Tuning a minibinder against a Gordonia sortase

A lone cysteine sits on a strand in this binding site, among loops rich in glycine and proline. It belongs to the target, a sortase family protein from Gordonia. The binder has 64 residues, with three helices followed by a long tail. All structures and binding outcomes here are in silico predictions from a model of the interface, not measurements.

Target sequence, possibly a single domain: MATEAAAPVELTARGGRAHVDPVATDAGGALIPPTSVARLGWWVDSALPGSGRGTVVITGHIDDSTQGTGFAARFAGMRPGERVTVTTAGGGPVDYRITRVDETDKASGEGSGGLPVAELNRQDGVETLALVTCGGPFIGPPLGYRDNIIAWATRA

Starting binder: MKIDREYLREALAPFRDLMTEEQFEENLDILEKMSDEEKEVVIKVGKRLLKEGRSFDNFIYLRK

Here is the predicted structure of the unmutated complex.
Amino acid sequence: MATEAAAPVELTARGGRAHVDPVATDAGGALIPPTSVARLGWWVDSALPGSGRGTVVITGHIDDSTQGTGFAARFAGMRPGERVTVTTAGGGPVDYRITRVDETDKASGEGSGGLPVAELNRQDGVETLALVTCGGPFIGPPLGYRDNIIAWATRA
Amino acid sequence: MKIDREYLREALAPFRDLMTEEQFEENLDILEKMSDEEKEVVIKVGKRLLKEGRSFDNFIYLRK
Repeated sequence: MATEAAAPVELTARGGRAHVDPVATDAGGALIPPTSVARLGWWVDSALPGSGRGTVVITGHIDDSTQGTGFAARFAGMRPGERVTVTTAGGGPVDYRITRVDETDKASGEGSGGLPVAELNRQDGVETLALVTCGGPFIGPPLGYRDNIIAWATRA
Repeated sequence: MKIDREYLREALAPFRDLMTEEQFEENLDILEKMSDEEKEVVIKVGKRLLKEGRSFDNFIYLRK
């Protein structure tokens, strides 16, 4: 699948489209979505869409006080079977279907702030898409939102 | 060595005027349950966002 596997440039879901930018962890290991709530970020150390293996990690802001609702606000409402399409730099669509949506309190104690870090870092096994955003009540800085939301999908 | 609640209160002082007392205590409650590595990342990123005047609605991911 070499011609299909490439960095994502756009994501289509729930009747909307968002540009996808590459994002990297900072020196402390934090991954922050692009500043624009209309855009998503692909974690550059995660798997490539279309590669046939590993976890592809795409993140976005649920909202912003000045910009309003973000594209990633869609993630919490996704249902099993819903289609998500990732357009890659290679031009091909890569189709996924949602399998589940998890919402985890940052205090849960499972992984880093309740995130399944081992699964998000996985480079082998079944190609999986993880759509990551925040959720739950806004509780102020520095945590912001209380929960993390991950919509999980597999190749369609 | 663990980063305890007393340390966290000092570290979060820059944010205190941006939230209610209830929200401040809730941030402490949640941070206490995180690993020291996670606490450090949350505090560092939070202070950077504060300095830059950016939104605090971001999630934080720790790479291992």

At the start, the binder's helices gather around the target loop from I139 to L143, while its tail passes target H61, C134 and W43. Each step mutates the working design, meaning the best binder so far, and is compared with it. Mutations come in groups, so an outcome belongs to the whole group.

Step 1. What happens with V41H and R48Y in helix 3, plus F59G and L62H in the tail?

Prediction: A large loss. In the working design, R48 forms a salt bridge with target D26 and F59 rests on target C134, while V41 and L62 only graze the surface. The variant cannot be placed reliably, perhaps because it gives up a charge pair and an aromatic contact together.

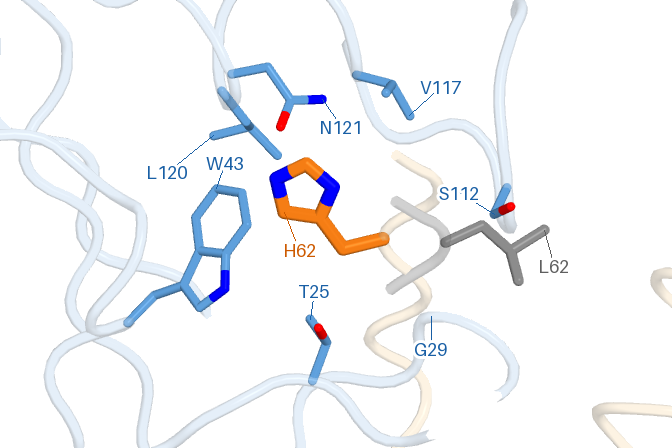
L62H near target W43, V117 and L120, with the old side chain gray, the new one orange and target residues blue. These views use one predicted model apiece and draw its polar contacts as dashes; some don't hold up in repeat predictions, and the text doesn't count them.

Step 2. How does the binder fare with L12F in helix 1, I30V in helix 2, and Y61F and L62I in the tail?

Prediction: It is expected to bind far worse. Originally, L12 meets target P142, I30 meets target K106, A107 and L143, and Y61 lies against target L31 and L115. These mutations look conservative, yet no dependable binding position emerges, so there are no new contacts to explain the loss.

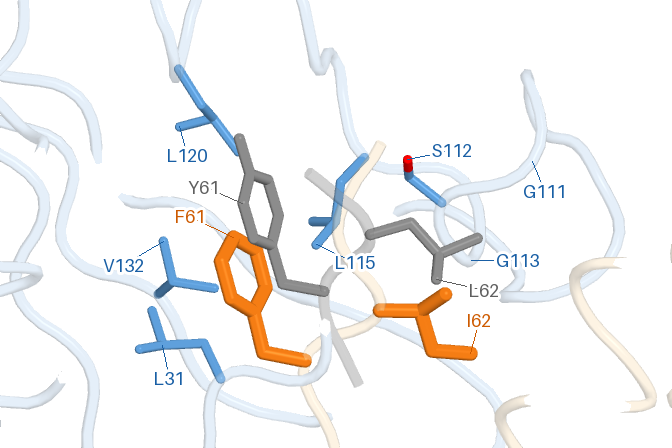
Y61F and L62I beside target L31, L115 and L120.

Step 3. What follows from N27F in helix 2, with E38S and V45W in helix 3?

Prediction: The modelled interface deteriorates sharply, leaving the binder's placement uncertain. N27 normally hydrogen bonds to the target backbone at I139, G140 and L143, and E38 does so at target S112 and G113. A phenylalanine side chain cannot make such bonds, and serine may be too short to stand in for glutamate.

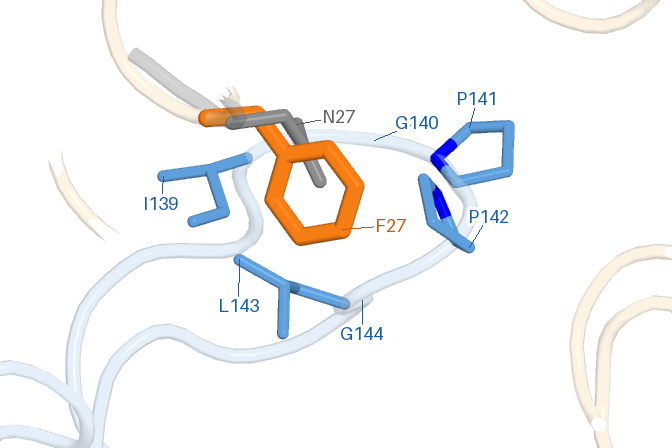
N27F, overlaid on the earlier design's pose, beside target I139 through G144.

Step 4. What do L12Y, E38Y and the tail mutation R63H do?

Prediction: They are computed to be unfavorable. Y12 still meets target P142, but Y38 lies against target G111 to G113 without glutamate's hydrogen bonds. H63 touches target V117, giving up arginine's contact with target W43, salt bridge to D45 and hydrogen bond to N121. These losses may outweigh a new bond from binder S35 to target G111.

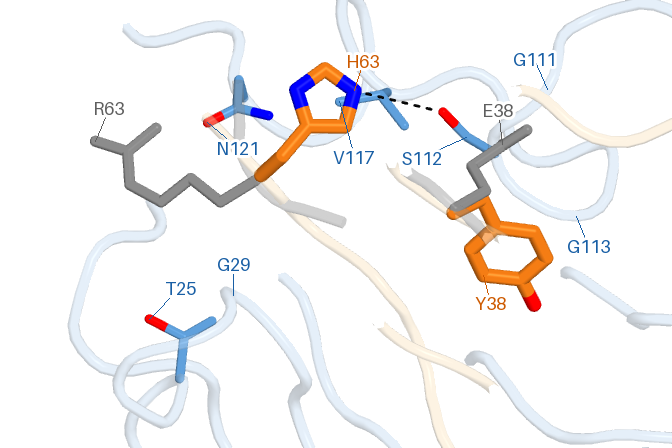
R63H and E38Y with target S112, G113, V117 and N121.

Step 5. How about N27D, with D57A and R63L in the tail?

Prediction: A large loss, with no trustworthy complex. Aspartate resembles N27 in shape but lacks its hydrogen bond donor, which may matter against the target backbone. Alanine also removes the group that bonds D57 to target H61, and leucine cannot form a salt bridge with target D45.

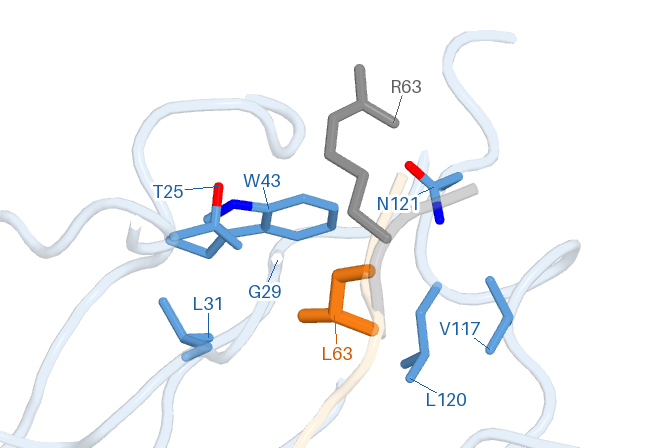
R63L near target W43, V117 and N121.

Step 6. What comes of F15Q, E26V and G46F, one in each helix, together with R54L in the tail?

Prediction: Binding is expected to be much worse, and the variant's position is unresolved. The working design lays F15 on target P141 and P142, rests E26 on target I139 and bonds R54 to target T35. Losing the ring against the prolines could be costly, as could adding bulk at G46, close to target P142.

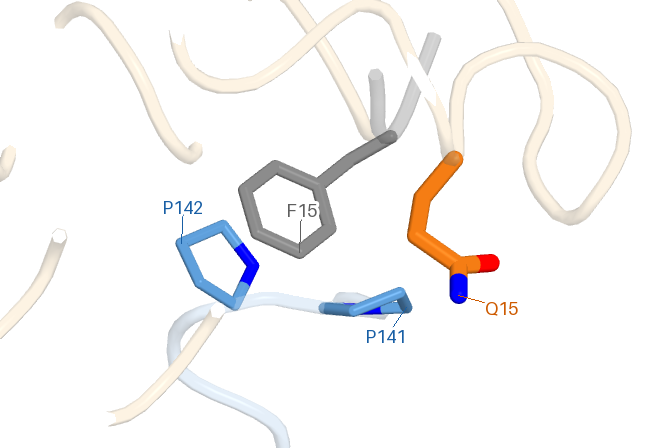
F15Q beside target P141 and P142.

Step 7. What is the effect of M19S after helix 1, K44R in helix 3, and F56H and D57Q in the tail?

Prediction: The modelled interface improves, and this becomes the working design. D57 held a negative charge near target D63 and D64. Neutral Q57 keeps the hydrogen bond to target H61 and adds bonds to target D64 and the T35 backbone, plausibly replacing repulsion with attraction. Position 56 leaves target P141 for S65, F138 and D64, where histidine can both pack and hydrogen bond. R44 takes over the salt bridge to target D26 from binder R48, while S19 largely withdraws from target G140 and P141.

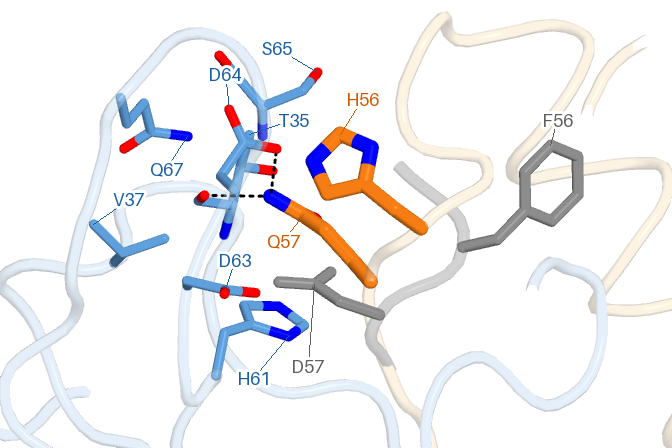
D57Q and F56H among target T35, H61, D63, D64 and S65.

Step 8. Where do Q23H and E26R in helix 2, with L62R and K64Y in the tail, lead?

Prediction: To a large computed loss. In the new working design, L62 nestles among target T25, L31, W43 and L120. R62 keeps the W43 contact but turns to a salt bridge with target D45, which position 64 loses. H23 and R26 still touch target I139, so vacating the mostly hydrophobic patch is a plausible cause.

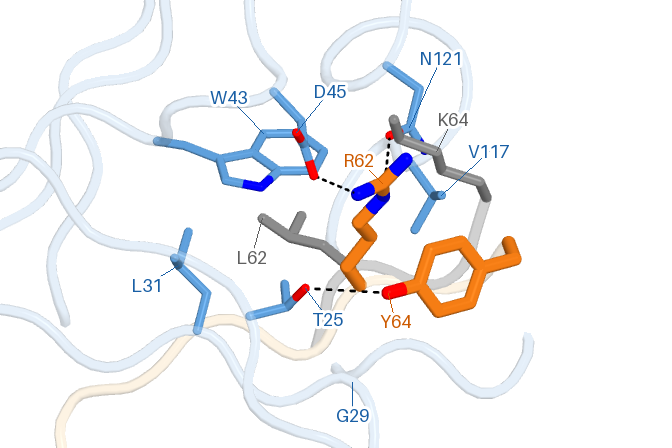
L62R and K64Y with target T25, L31, W43 and D45.

Step 9. What if L12R and L18P in helix 1 accompany L62P?

Prediction: The set is computed to be strongly unfavorable and yields no reliable placement. L12 and L18 had covered target P142 and P141, and L62 the patch around target W43. Proline may distort helix 1, and its missing backbone NH could disturb the tail's pairing with target G29.

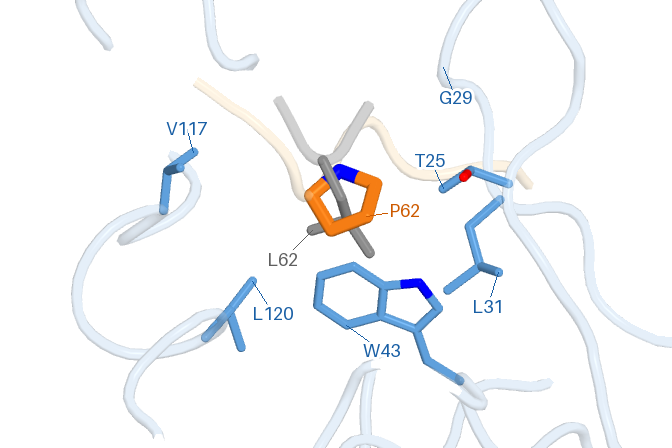
L62P near target G29, L31, W43 and L120.

Step 10. How do I30T, M34H after helix 2, L49I in helix 3 and R54Y perform?

Prediction: The variant is expected to bind worse. T30 keeps the same neighbors with a more polar side chain, and position 34 stays peripheral. I49 loses leucine's contact with target I32, while Y54 touches target T35 without arginine's hydrogen bonds to T35 and P33. Several modest losses may add up.

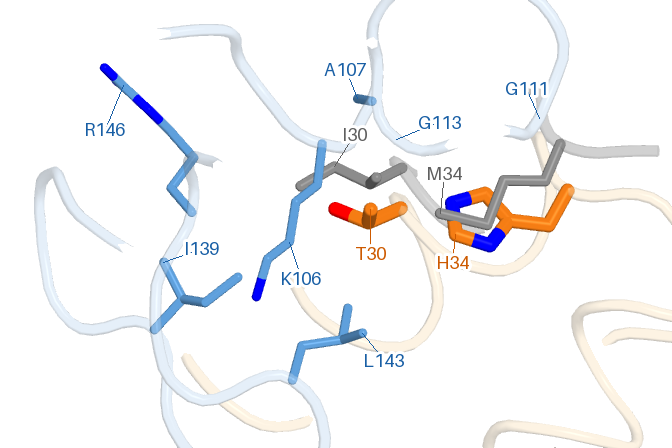
I30T and M34H near target K106, A107, G111 and L143.

Step 11. What results from L28I in helix 2, with I60F and L62I in the tail?

Prediction: A large gain, and all three mutations enter the working design. Like isoleucine, F60 pairs its backbone with target L31 and contacts target T59, L115 and V132. Its ring also reaches target P33, T133 and N148, suggesting a better filled pocket. I62 stays against target L31, W43 and L120 and adds a backbone hydrogen bond to target N121.

Nearby, the backbones of binder Y61 and R63 gain bonds to target S112 and G29, respectively, while position 28 makes no lasting contact before or after. L62I also appeared in step 2, a reminder that one mutation can be part of opposite outcomes.

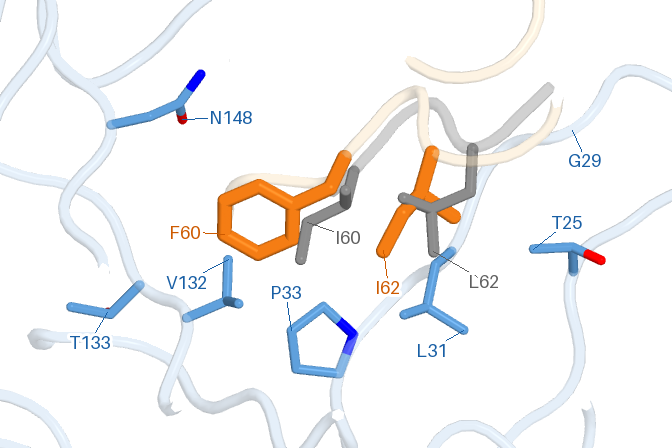
I60F and L62I among target L31, P33, V132, T133 and N148.

Step 12. What happens when N27F joins Q57H, N58V and F60K in the tail?

Prediction: The modelled interface deteriorates severely, with no credible arrangement left. The amides of N27 and N58 had bonded to the target backbone around L143, and that of Q57 to target T35, H61 and D64. Removing them probably hurts, as would burying lysine's charge in the pocket that holds F60.

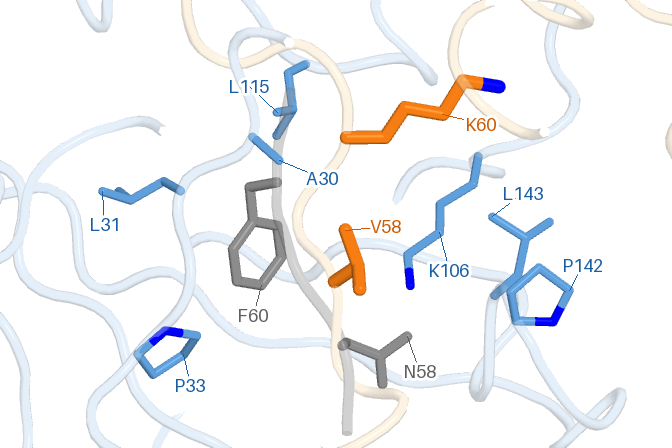
F60K and N58V with target L31, P33, L115 and L143.

Step 13. How does the binder respond to Q23I, E26Q, E38R and R48G?

Prediction: It is expected to bind far worse. I23 mostly lets go of target I139 and G140, though Q26 keeps its contact and R38 still bonds to target S112. Elsewhere, binder N27, R54 and Q57 lose hydrogen bonds to target G140, P33 and H61, respectively. R48 had little contact to lose, but glycine may loosen helix 3.

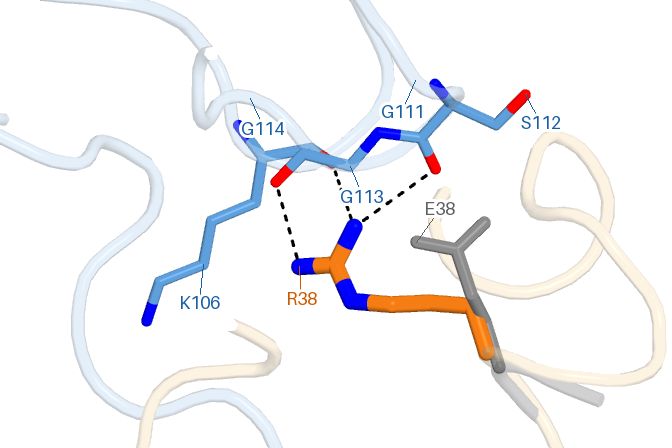
E38R beside target K106, G111, S112 and G113.

Step 14. What about L12F, L18M and E26V?

Prediction: A loss. The new side chains keep their respective partners, target P142, P141 and I139. However, binder V42 separates from target P142 and L143, and H56 trades target F138 for P141. The direct contacts explain little, although the altered shapes may shift how this loop sits against the helices.

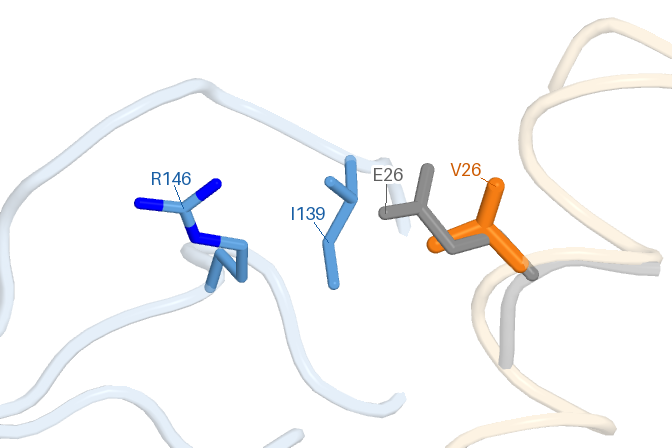
E26V near target I139 and R146.

Step 15. What do L18V, Q23R and R44V bring?

Prediction: The modelled interface deteriorates. The shorter V18 scarcely reaches target P141, and R23 exchanges target G140 for F138. V44 cannot pair with target D26, although binder R48 resumes that role. With the salt bridge replaced, looser packing may be the cause, including the lost contact between F60 and target T59.

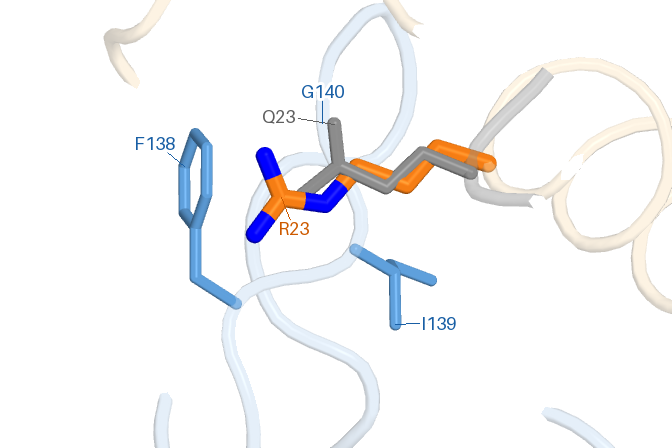
Q23R beside target F138, I139 and G140.

Step 16. How do S19I, N27D, K33R in helix 2 and K64E work together?

Prediction: They are computed to be highly unfavorable, and the complex is poorly defined. S19 and K64 make little or no contact in the working design, while K33 bonds to the backbone of target A107. As in step 5, suspicion falls on N27D, which would put a negative charge against the target backbone.

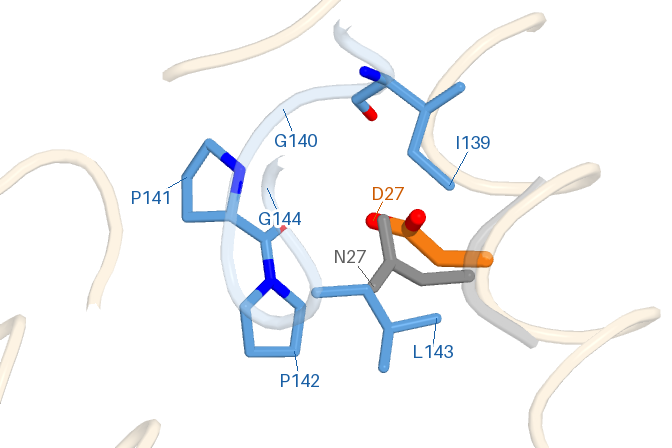
N27D next to target I139, G140, P142 and L143.

Step 17. What changes with I30V, K33V, F59M and I62H?

Prediction: The variant is expected to bind worse. V30 keeps its partners and adds target R146, while V33 touches target A107 without a hydrogen bond. M59 gives up the ring's contacts with target A30 and I32, and H62 leaves target L31, W43 and L120. A new salt bridge from binder E26 to target R146 apparently cannot offset the looser tail.

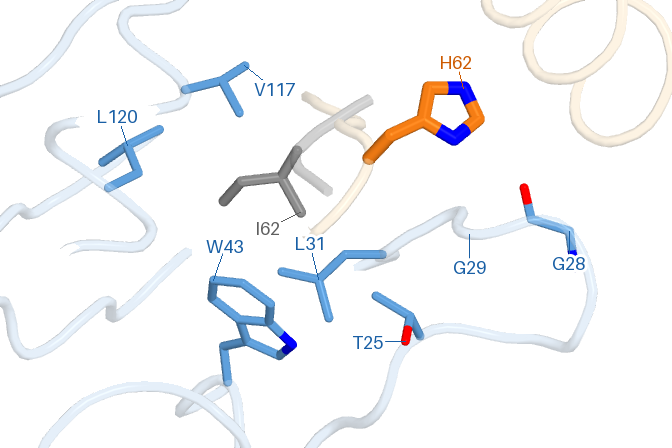
I62H near target G29, L31, W43 and L120.

Step 18. What is the outcome of L12V, F15Y, N27V and E38D?

Prediction: A large loss. V12, Y15 and D38 all preserve their predecessors' contacts. V27 lies against target I139 and L143 but makes none of asparagine's hydrogen bonds to that loop. This supports the inference that the amide matters, although N27 is not changed in isolation.

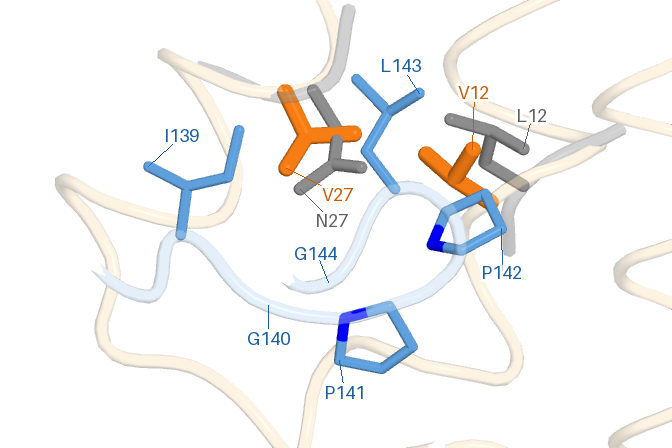
N27V and L12V beside target I139 through G144.

Step 19. How does the design fare with L12F, Q23G, V42I in helix 3 and I62T?

Prediction: The modelled interface deteriorates greatly. F12 still meets target P142, but G23 hardly reaches target I139 and I42 loses target L143. T62 keeps its backbone bonds and adds a side-chain bond to target G29, yet no longer touches target L120. Reduced hydrophobic packing and a glycine within helix 2 may both contribute.

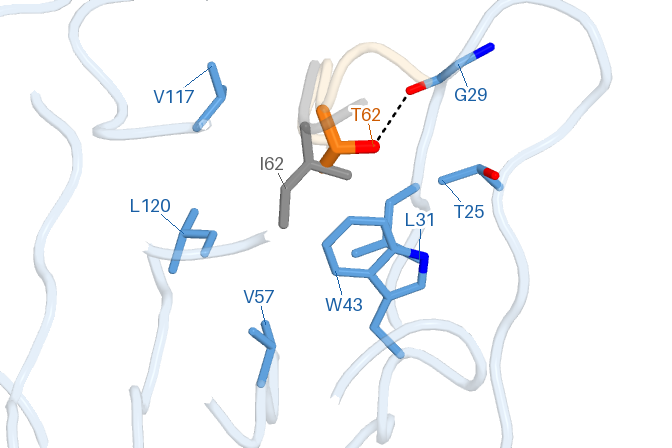
I62T among target T25, G29, L31, W43 and L120.

The best design overall is the one from step 11, which is predicted to bind far better than the start. It carries M19S, K44R, F56H and D57Q from step 7, along with L28I, I60F and L62I.

Final binder: MKIDREYLREALAPFRDLSTEEQFEENIDILEKMSDEEKEVVIRVGKRLLKEGRSHQNFFYIRK

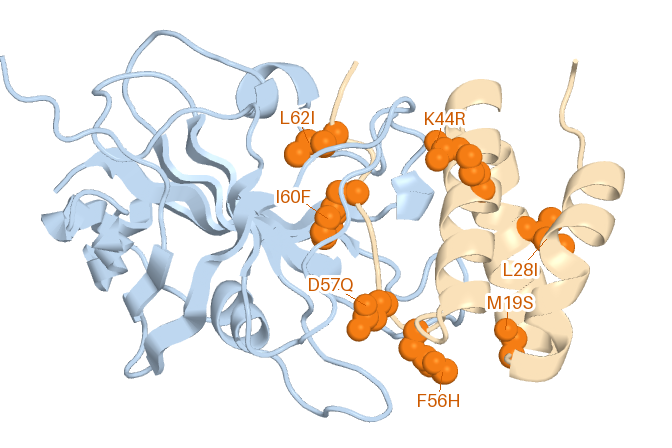
The whole final complex, with the target pale blue, the binder pale orange and side chains that differ from the start as orange spheres.

Against this target, the predictions favor a close fit around the loop from I139 to L143, though every positional preference is inferred from grouped mutations. Binder L12, F15, L18, I30 and V42 provide nonpolar cover for the loop's prolines and leucine, while N27 supplies an amide for its backbone. Every group that replaces N27, whether with phenylalanine, aspartate or valine, brings a large predicted loss. Alongside, E38 bonds to the backbone of target S112, and an arginine on helix 3 pairs with target D26.

In the tail, the predictions favor an aromatic ring at 60 for the pocket around target V132, a branched hydrophobic residue at 62 against target L31, W43 and L120, and a backbone free to pair with target G29 and L31. Polar H56 and neutral Q57 suit the acidic region around target D64, while R54 bonds to target T35 and R63 pairs with target D45. The predictions argue against an acid at 27 or 57, a charge at 60, a polar residue or proline at 62, and new glycines or prolines in the helices.